Interviewer: The target is an aminopeptidase from Bifidobacterium: MTTEANDQPEPVIWFEGTLIRDPQPHGGQDDWLLETLADADGPKITIHASGEDHSANIRDNAHRGSRLMVKGTAGDEGSGIDIEATSLAFDPSHDEPDGEQ

The starting binder is a nanobody: EVQLVESGGGLVQAGGSLRLSCAASGFTFPIEYMDWYRQAPGKQRVVVASIKDDGSTFYSNSVKGRFTISRDNAKNTVYLQMNSLKPEDTAVYYCAARTPLGPGLYNEYWGQGTQVTVSS

In silico complex, binder last:
Amino acid sequence: MTTEANDQPEPVIWFEGTLIRDPQPHGGQDDWLLETLADADGPKITIHASGEDHSANIRDNAHRGSRLMVKGTAGDEGSGIDIEATSLAFDPSHDEPDGEQ
Amino acid sequence: EVQLVESGGGLVQAGGSLRLSCAASGFTFPIEYMDWYRQAPGKQRVVVASIKDDGSTFYSNSVKGRFTISRDNAKNTVYLQMNSLKPEDTAVYYCAARTPLGPGLYNEYWGQGTQVTVSS
Repeated sequence: MTTEANDQPEPVIWFEGTLIRDPQPHGGQDDWLLETLADADGPKITIHASGEDHSANIRDNAHRGSRLMVKGTAGDEGSGIDIEATSLAFDPSHDEPDGEQ
Repeated sequence: EVQLVESGGGLVQAGGSLRLSCAASGFTFPIEYMDWYRQAPGKQRVVVASIKDDGSTFYSNSVKGRFTISRDNAKNTVYLQMNSLKPEDTAVYYCAARTPLGPGLYNEYWGQGTQVTVSS
């Protein structure tokens, strides 16, 4: 018997949303908070992304108005973070640099 | 039994192109997203492209403009067209499929990976 991920999948969180402001530093280098909405009427979702690979993806390329997809895990209760990111990807049709509302 | 089978990896010179395929079988339809990840030596496995069943796409900035993800829903097959390849693209590429459990929550299924090596 083989225990493969496909035999016993584990649930994962993937969130799709739009940045409502430019990424914010969080306590140090390579640490970022991303404030997002899934849609205009929904709740604000705060995403924490840390590490060199995430920072490279964010620092020069993510801005207010960027549409992204985030894989992650639930943030600690009371931390103010909804999602701890493990992967990020961006919708290229929403990479407009001026971030116009 | 759920299976994802990648193919199309190999050795290619820098500046070249390669097309990866991933065929999904055994799923109770539909599969909402299909994803390509890669894992370079000593690095974490990270998503490089995703495609939804409606055709919406997402890319990491490292591959934006060079890679194109596409999907044939009738065949449950996802493709990754990889152009202008660089040595930094060298990695094992993994296909993944996501089936929804609720808002923002998915079961994620993995292929076994295919090696892509880009040399100068």

How does it sit on the target?

Designer: All poses and effects here are computed rather than measured, with each outcome resting on how a predicted interface scores. Numbering runs sequentially along each chain, without an antibody scheme.

The binder's CDR3 loop lies along a target strand, with G104 and Y106 making backbone hydrogen bonds to target W14 and V12. In CDR2, F58 rests on a patch around target M69 and A89. The framework joins in, with binder Y37 against target K71 and binder V47 against target W14 and S87. This design is the current lead until a variant outranks it.

Interviewer: What does N107L+E108A do in CDR3?

Designer: It ranks far worse. Originally both residues touch the target: N107 lies against its P9, while E108 meets its V12 and forms a salt bridge with its K71. Alanine cannot keep that charge pair, which may matter, but the variant has no reliable pose and neither swap can be singled out.

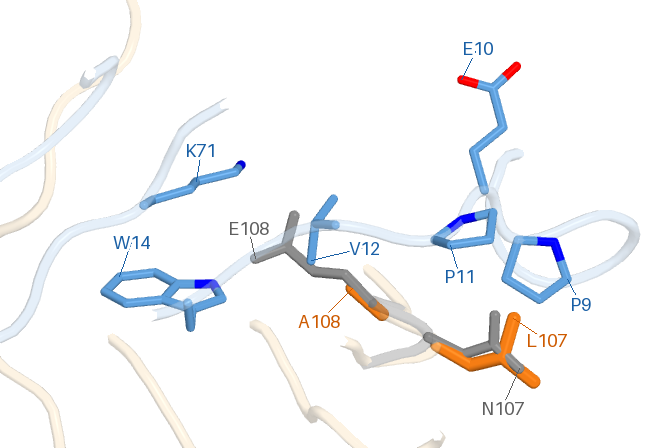
Binder swaps N107L+E108A laid onto the earlier pose, with old side chains gray, new ones orange, and target residues, including P9, V12 and K71, blue. Each close-up shows one of several predicted models, with close polar atoms joined by dashes; the text follows the consensus of the predictions, so the two can differ.

Interviewer: And Y59T+R98V, in CDR2 and CDR3?

Designer: That pair is far inferior by the score. Binder Y59 pairs its backbone with target F90 and leans on target P92, while binder R98 lies against target W14. Both replacements are shorter and might cover less surface, but the complex is too uncertain to show what either does.

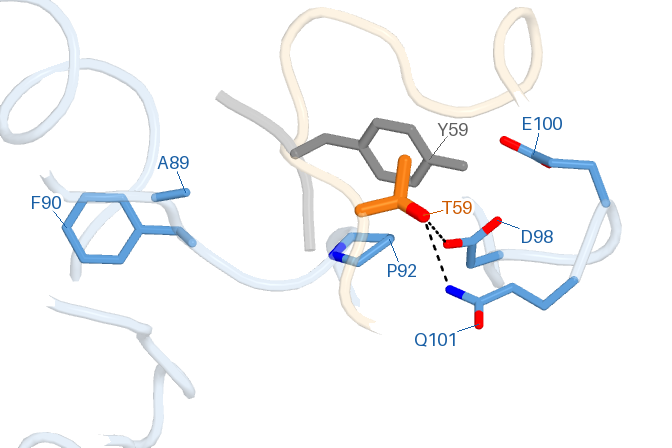
Binder swap Y59T near target A89, F90 and P92.

Interviewer: What about Y106I in CDR3?

Designer: It is predicted to bind far worse. Besides its backbone bond, the tyrosine packs against target W14. No dependable pose emerges with isoleucine, so I can only infer that a branched aliphatic group is a poor substitute for a flat ring beside that tryptophan.

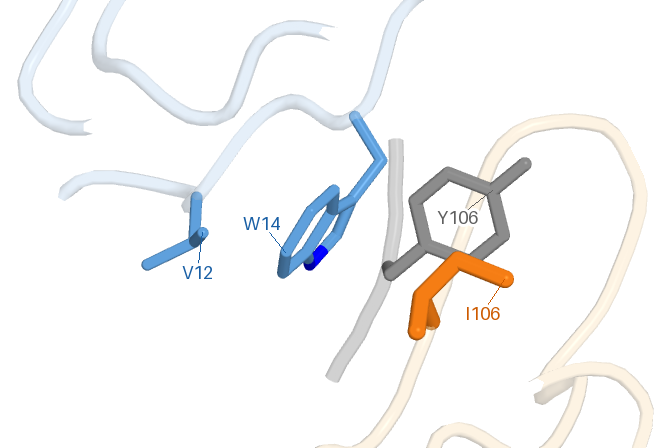
Binder swap Y106I beside target V12 and W14.

Interviewer: How does D35E in CDR1 fare?

Designer: Far worse in the ranking, so the starting design stays. Binder D35 only grazes target W14, and glutamate keeps the charge while adding one methylene, yet the variant cannot be placed with confidence. Space may be tight, but the contacts don't explain so large a drop.

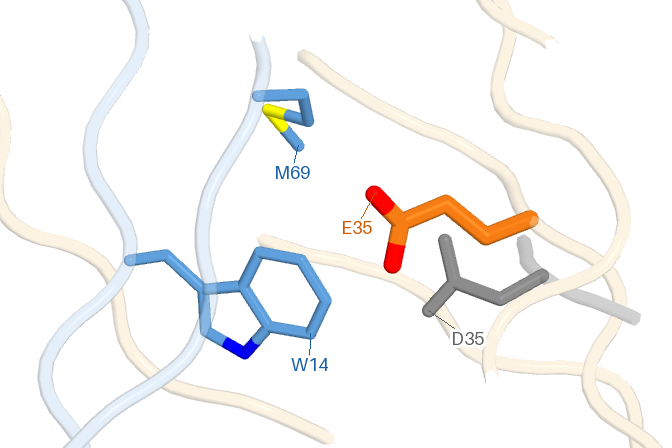
Binder swap D35E with target W14 and M69.

Interviewer: What happens with G104F in CDR3?

Designer: It ranks better and becomes the current lead. The backbone bond to target W14 survives, and where glycine has no side chain, the new ring reaches target F15 and A38. Covering that nonpolar surface plausibly explains the gain. Elsewhere, binder K52 gains a salt bridge with target E16, and binder F58 adds contact with target R67.

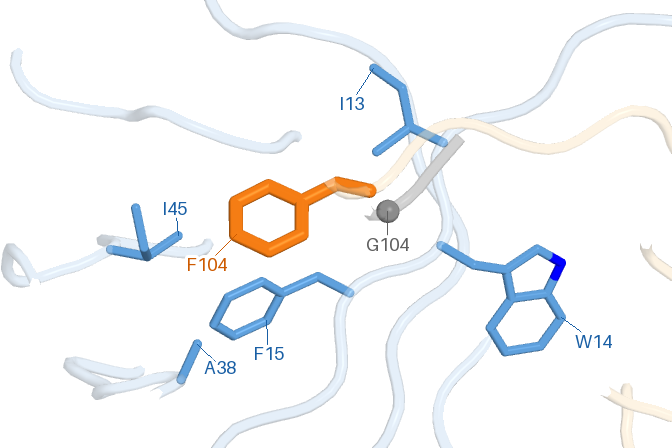
Binder swap G104F among target W14, F15 and A38.

Interviewer: With F104 in place, what does Y106L do?

Designer: The variant is far inferior to the current lead by the score. Tyrosine's contacts with target V12 and W14 give way to an unresolved pose. Leucine branches farther from the backbone than isoleucine, so the shared problem seems to be losing tyrosine, wherever the replacement branches.

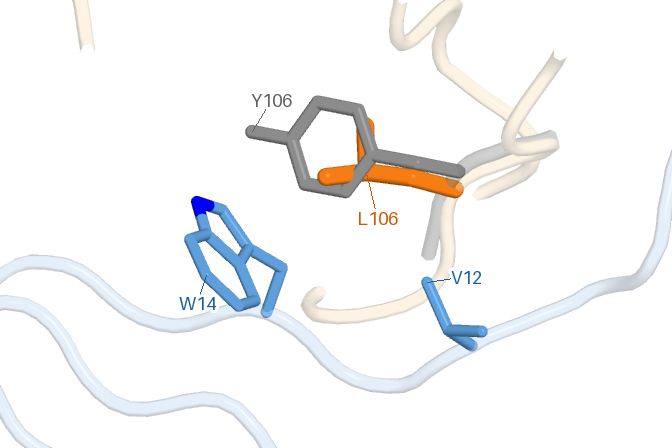
Binder swap Y106L next to target V12 and W14.

Interviewer: And Y33H+F104Y, across CDR1 and CDR3?

Designer: Predicted binding is better, and both swaps carry forward. Binder H33 still touches target M69 but lacks the tyrosine's hydrogen bond to target E16, against which binder K52 now packs. Binder Y104 keeps the backbone bond to target W14 and the contact with F15, while losing A38. Those lost contacts appear dispensable, though I can't say which swap brings the gain.

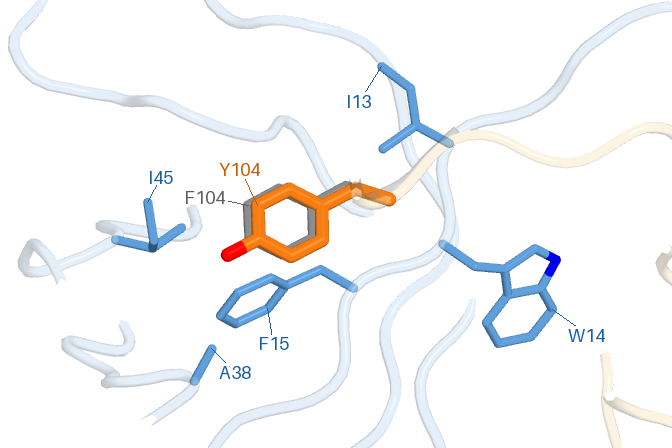
Binder swap F104Y with target W14, F15 and A38.

Interviewer: Where does F58Y+Y106L land?

Designer: It ranks far worse than the current lead. Binder F58 has a broad footprint, covering target E16, R67, L68, M69, A89, F90 and D91. This variant adds a hydroxyl there while removing the ring beside target W14. Without a trustworthy pose, the two effects can't be separated here.

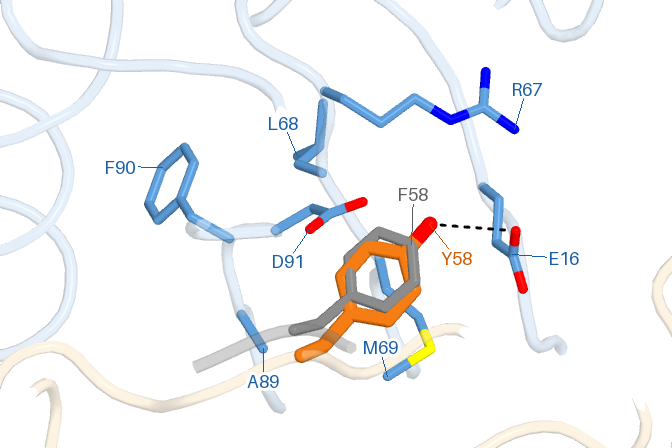
Binder swap F58Y amid target E16, R67, M69, A89 and D91.

Interviewer: What about Y106L alone on this lead?

Designer: It too is predicted to bind far worse, with no clear arrangement replacing tyrosine's contacts to target V12 and W14. Leucine is therefore enough to cause a large drop, which leaves the effect of F58Y unknown.

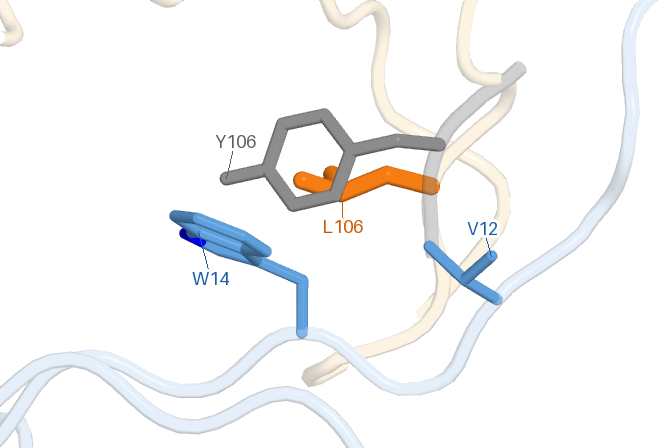
Binder swap Y106L alongside target V12 and W14.

Interviewer: How does F58L+Y59E in CDR2 compare?

Designer: It is inferior by the score. Binder L58 keeps target E16, M69 and D91 and adds H94, but loses R67, L68, A89 and F90. Binder E59 makes a backbone hydrogen bond to target D91 in place of the tyrosine's contacts with F90 and P92. The binder's N61 takes over pairing with target F90, and its Y37 loses a hydrogen bond to target K71. The interface seems to shift into a poorer fit, through either swap or both.

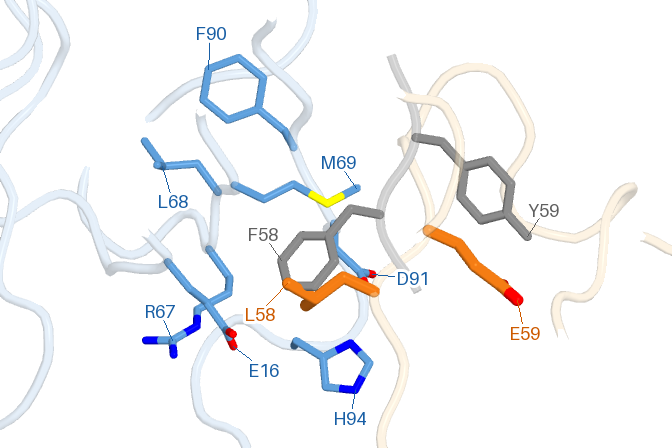
Binder swaps F58L+Y59E with target E16, M69, F90, D91 and H94.

Interviewer: And F58I by itself?

Designer: That ranks far worse. Of the phenylalanine's broad patch, isoleucine retains only target M69 and D91. Binder Y59 also loses its backbone bond to target F90, and binder Y37 its bond to target K71. I infer that the ring both fills this patch and holds other contacts in register.

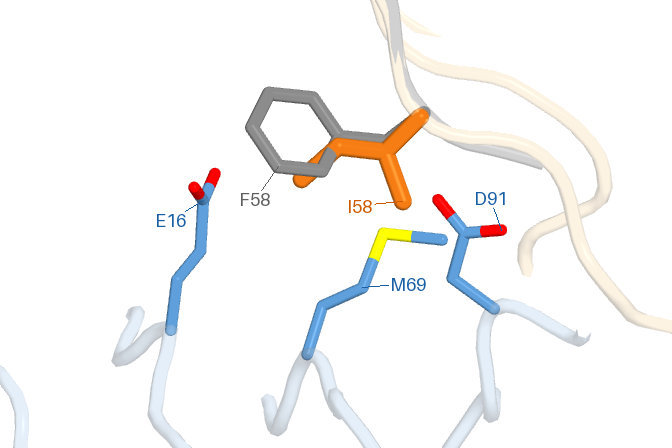
Binder swap F58I near target E16, M69 and D91, with the old binder laid onto the new pose.

Interviewer: What comes of F58N+Y109N?

Designer: Far worse predicted binding. Small polar amides replace two rings, one on the patch around target M69, the other in CDR3 against target N6 and P9. Lost packing is a reasonable guess, but the pose is uncertain and the blame can't be divided.

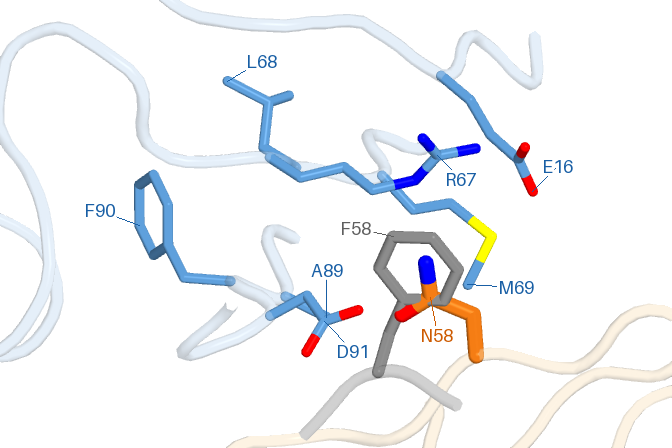
Binder swap F58N among target E16, M69, A89, F90 and D91.

Interviewer: What does E108I do in CDR3?

Designer: By the score, it is far inferior. In the current lead, E108 touches target V12, hydrogen-bonds to target W14 and pairs with the charge of target K71. Isoleucine offers neither polar interaction and yields no reliable pose. That suggests the carboxylate matters, consistent with the earlier variant containing E108A.

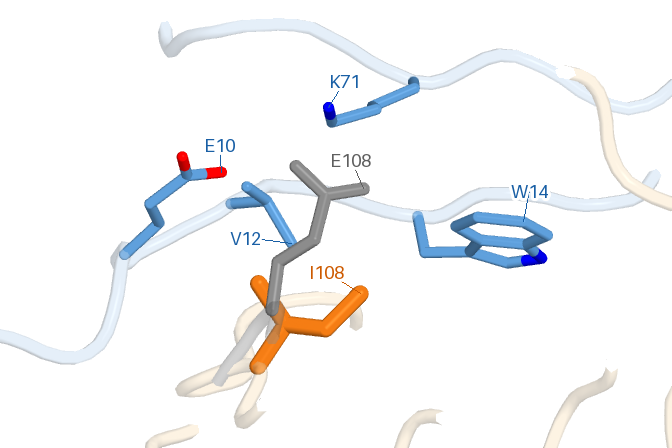
Binder swap E108I beside target V12, W14 and K71.

Interviewer: How about Y106F?

Designer: It ranks worse, though the drop is smaller than with leucine or isoleucine. Phenylalanine preserves both the backbone bond to target V12 and the packing on target W14. The ring apparently does part of the job and the hydroxyl adds something, but the contacts don't reveal what.

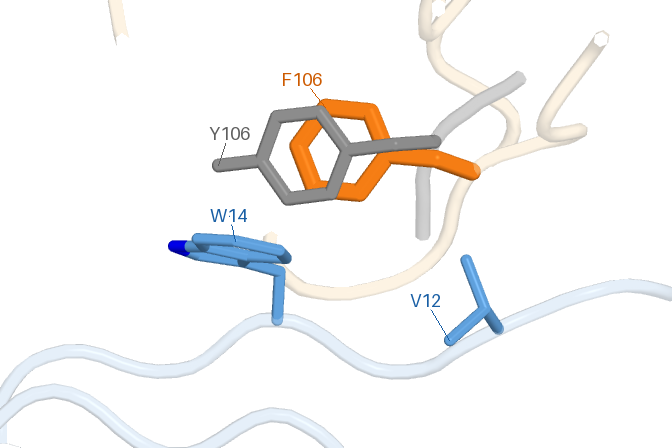
Binder swap Y106F with target V12 and W14.

Interviewer: And Y59R+N107D?

Designer: The ranking is about level, so the current lead stays. Binder R59 keeps the backbone bond to target F90 and the contact with P92, and adds a salt bridge to target D95. Binder D107 touches target P9 as asparagine does. Elsewhere, binder N61 gains hydrogen bonds to target N57, while binder K64 loses one to the target's N61. These changes may offset each other, and an added salt bridge need not improve a design.

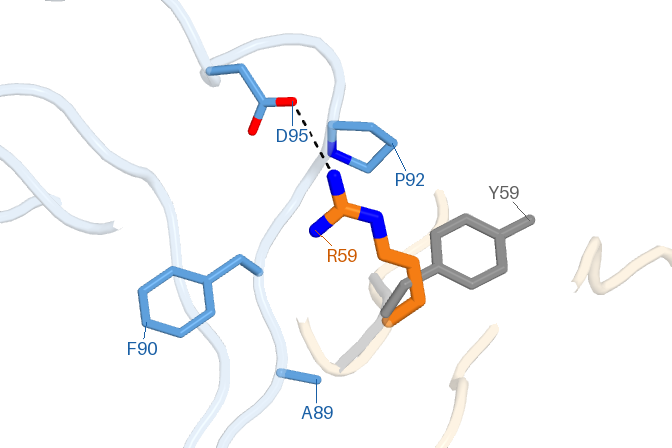
Binder swap Y59R near target F90, P92 and D95.

Interviewer: What is the result for N107H?

Designer: It is predicted to bind far worse. Histidine keeps target P9 and adds Q8, but binder Y109 and W110 both lose their hold on target N6. Since the similarly sized aspartate is tolerated in the previous pair, histidine's greater bulk may be displacing this end of the target.

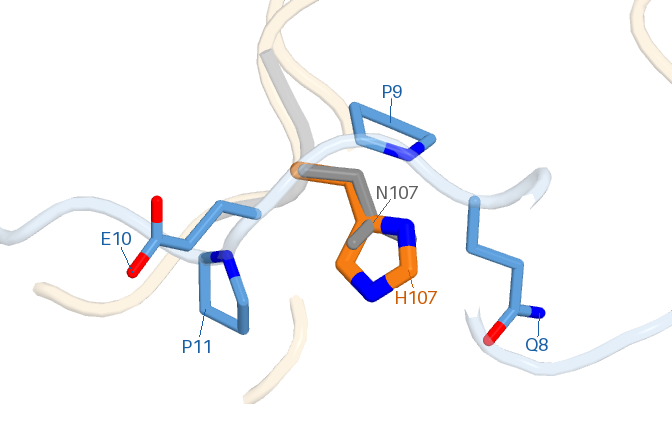
Binder swap N107H beside target Q8, P9, E10 and P11.

Interviewer: What about H33V+Y104H?

Designer: That variant is superior by the score and becomes the current lead. Binder V33 keeps the contact with target M69, a natural partner for a nonpolar side chain. Binder H104 retains the backbone bond to target W14 and still sets a ring against F15. Binder L105 newly reaches target I13, perhaps through a closer fit of the loop, but neither swap can take the credit alone.

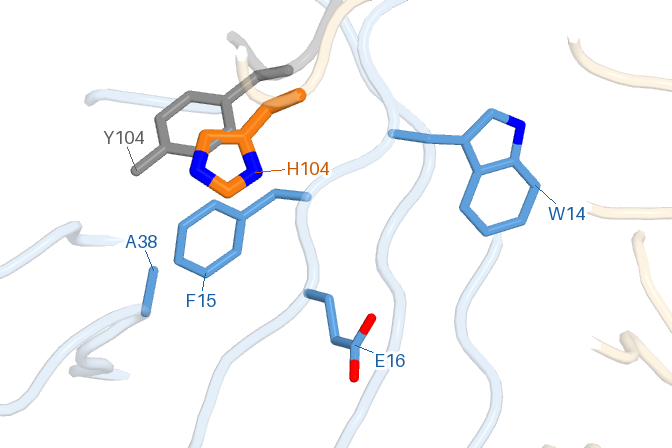
Binder swap Y104H with target W14, F15, E16 and A38.

Interviewer: Which design is best overall?

Designer: This one, which differs from the start by Y33V+G104H. It ranks far better than the starting design, and its predicted interface is confident.

Its sequence is: EVQLVESGGGLVQAGGSLRLSCAASGFTFPIEVMDWYRQAPGKQRVVVASIKDDGSTFYSNSVKGRFTISRDNAKNTVYLQMNSLKPEDTAVYYCAARTPLGPHLYNEYWGQGTQVTVSS

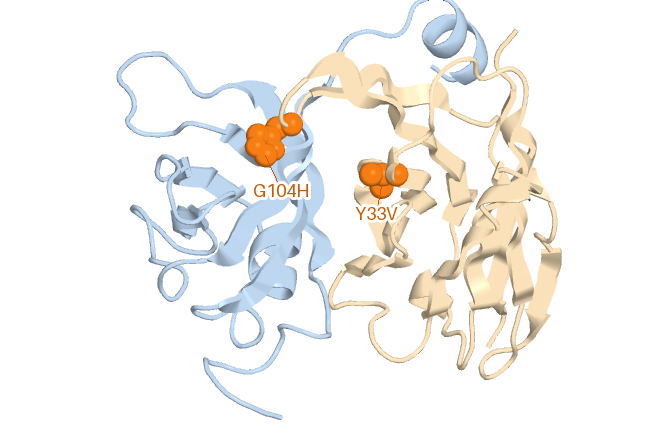
The whole final complex, with the target pale blue, the binder pale orange and the side chains that differ from the start as orange spheres.

Interviewer: So what does this target want from a binder?

Designer: The predictions favor backbone pairing with target V12, W14 and F90, supported by particular binder side chains: phenylalanine at 58 on the patch around target M69, tyrosine at 106 against target W14, and glutamate at 108 facing target K71. At binder position 104 they favor a ring against target F15, with phenylalanine, tyrosine and histidine all appearing in improved designs. Binder position 33 accepts varied side chains that keep touching target M69.

They disfavor aliphatic replacements at binder positions 58 and 106, removing the hydroxyl at 106, a nonpolar residue at 108, histidine at 107 and glutamate at 35. Broadly, they reward added packing beside the target's strand, provided the binder's aromatic anchors and its charge pair with target K71 stay intact.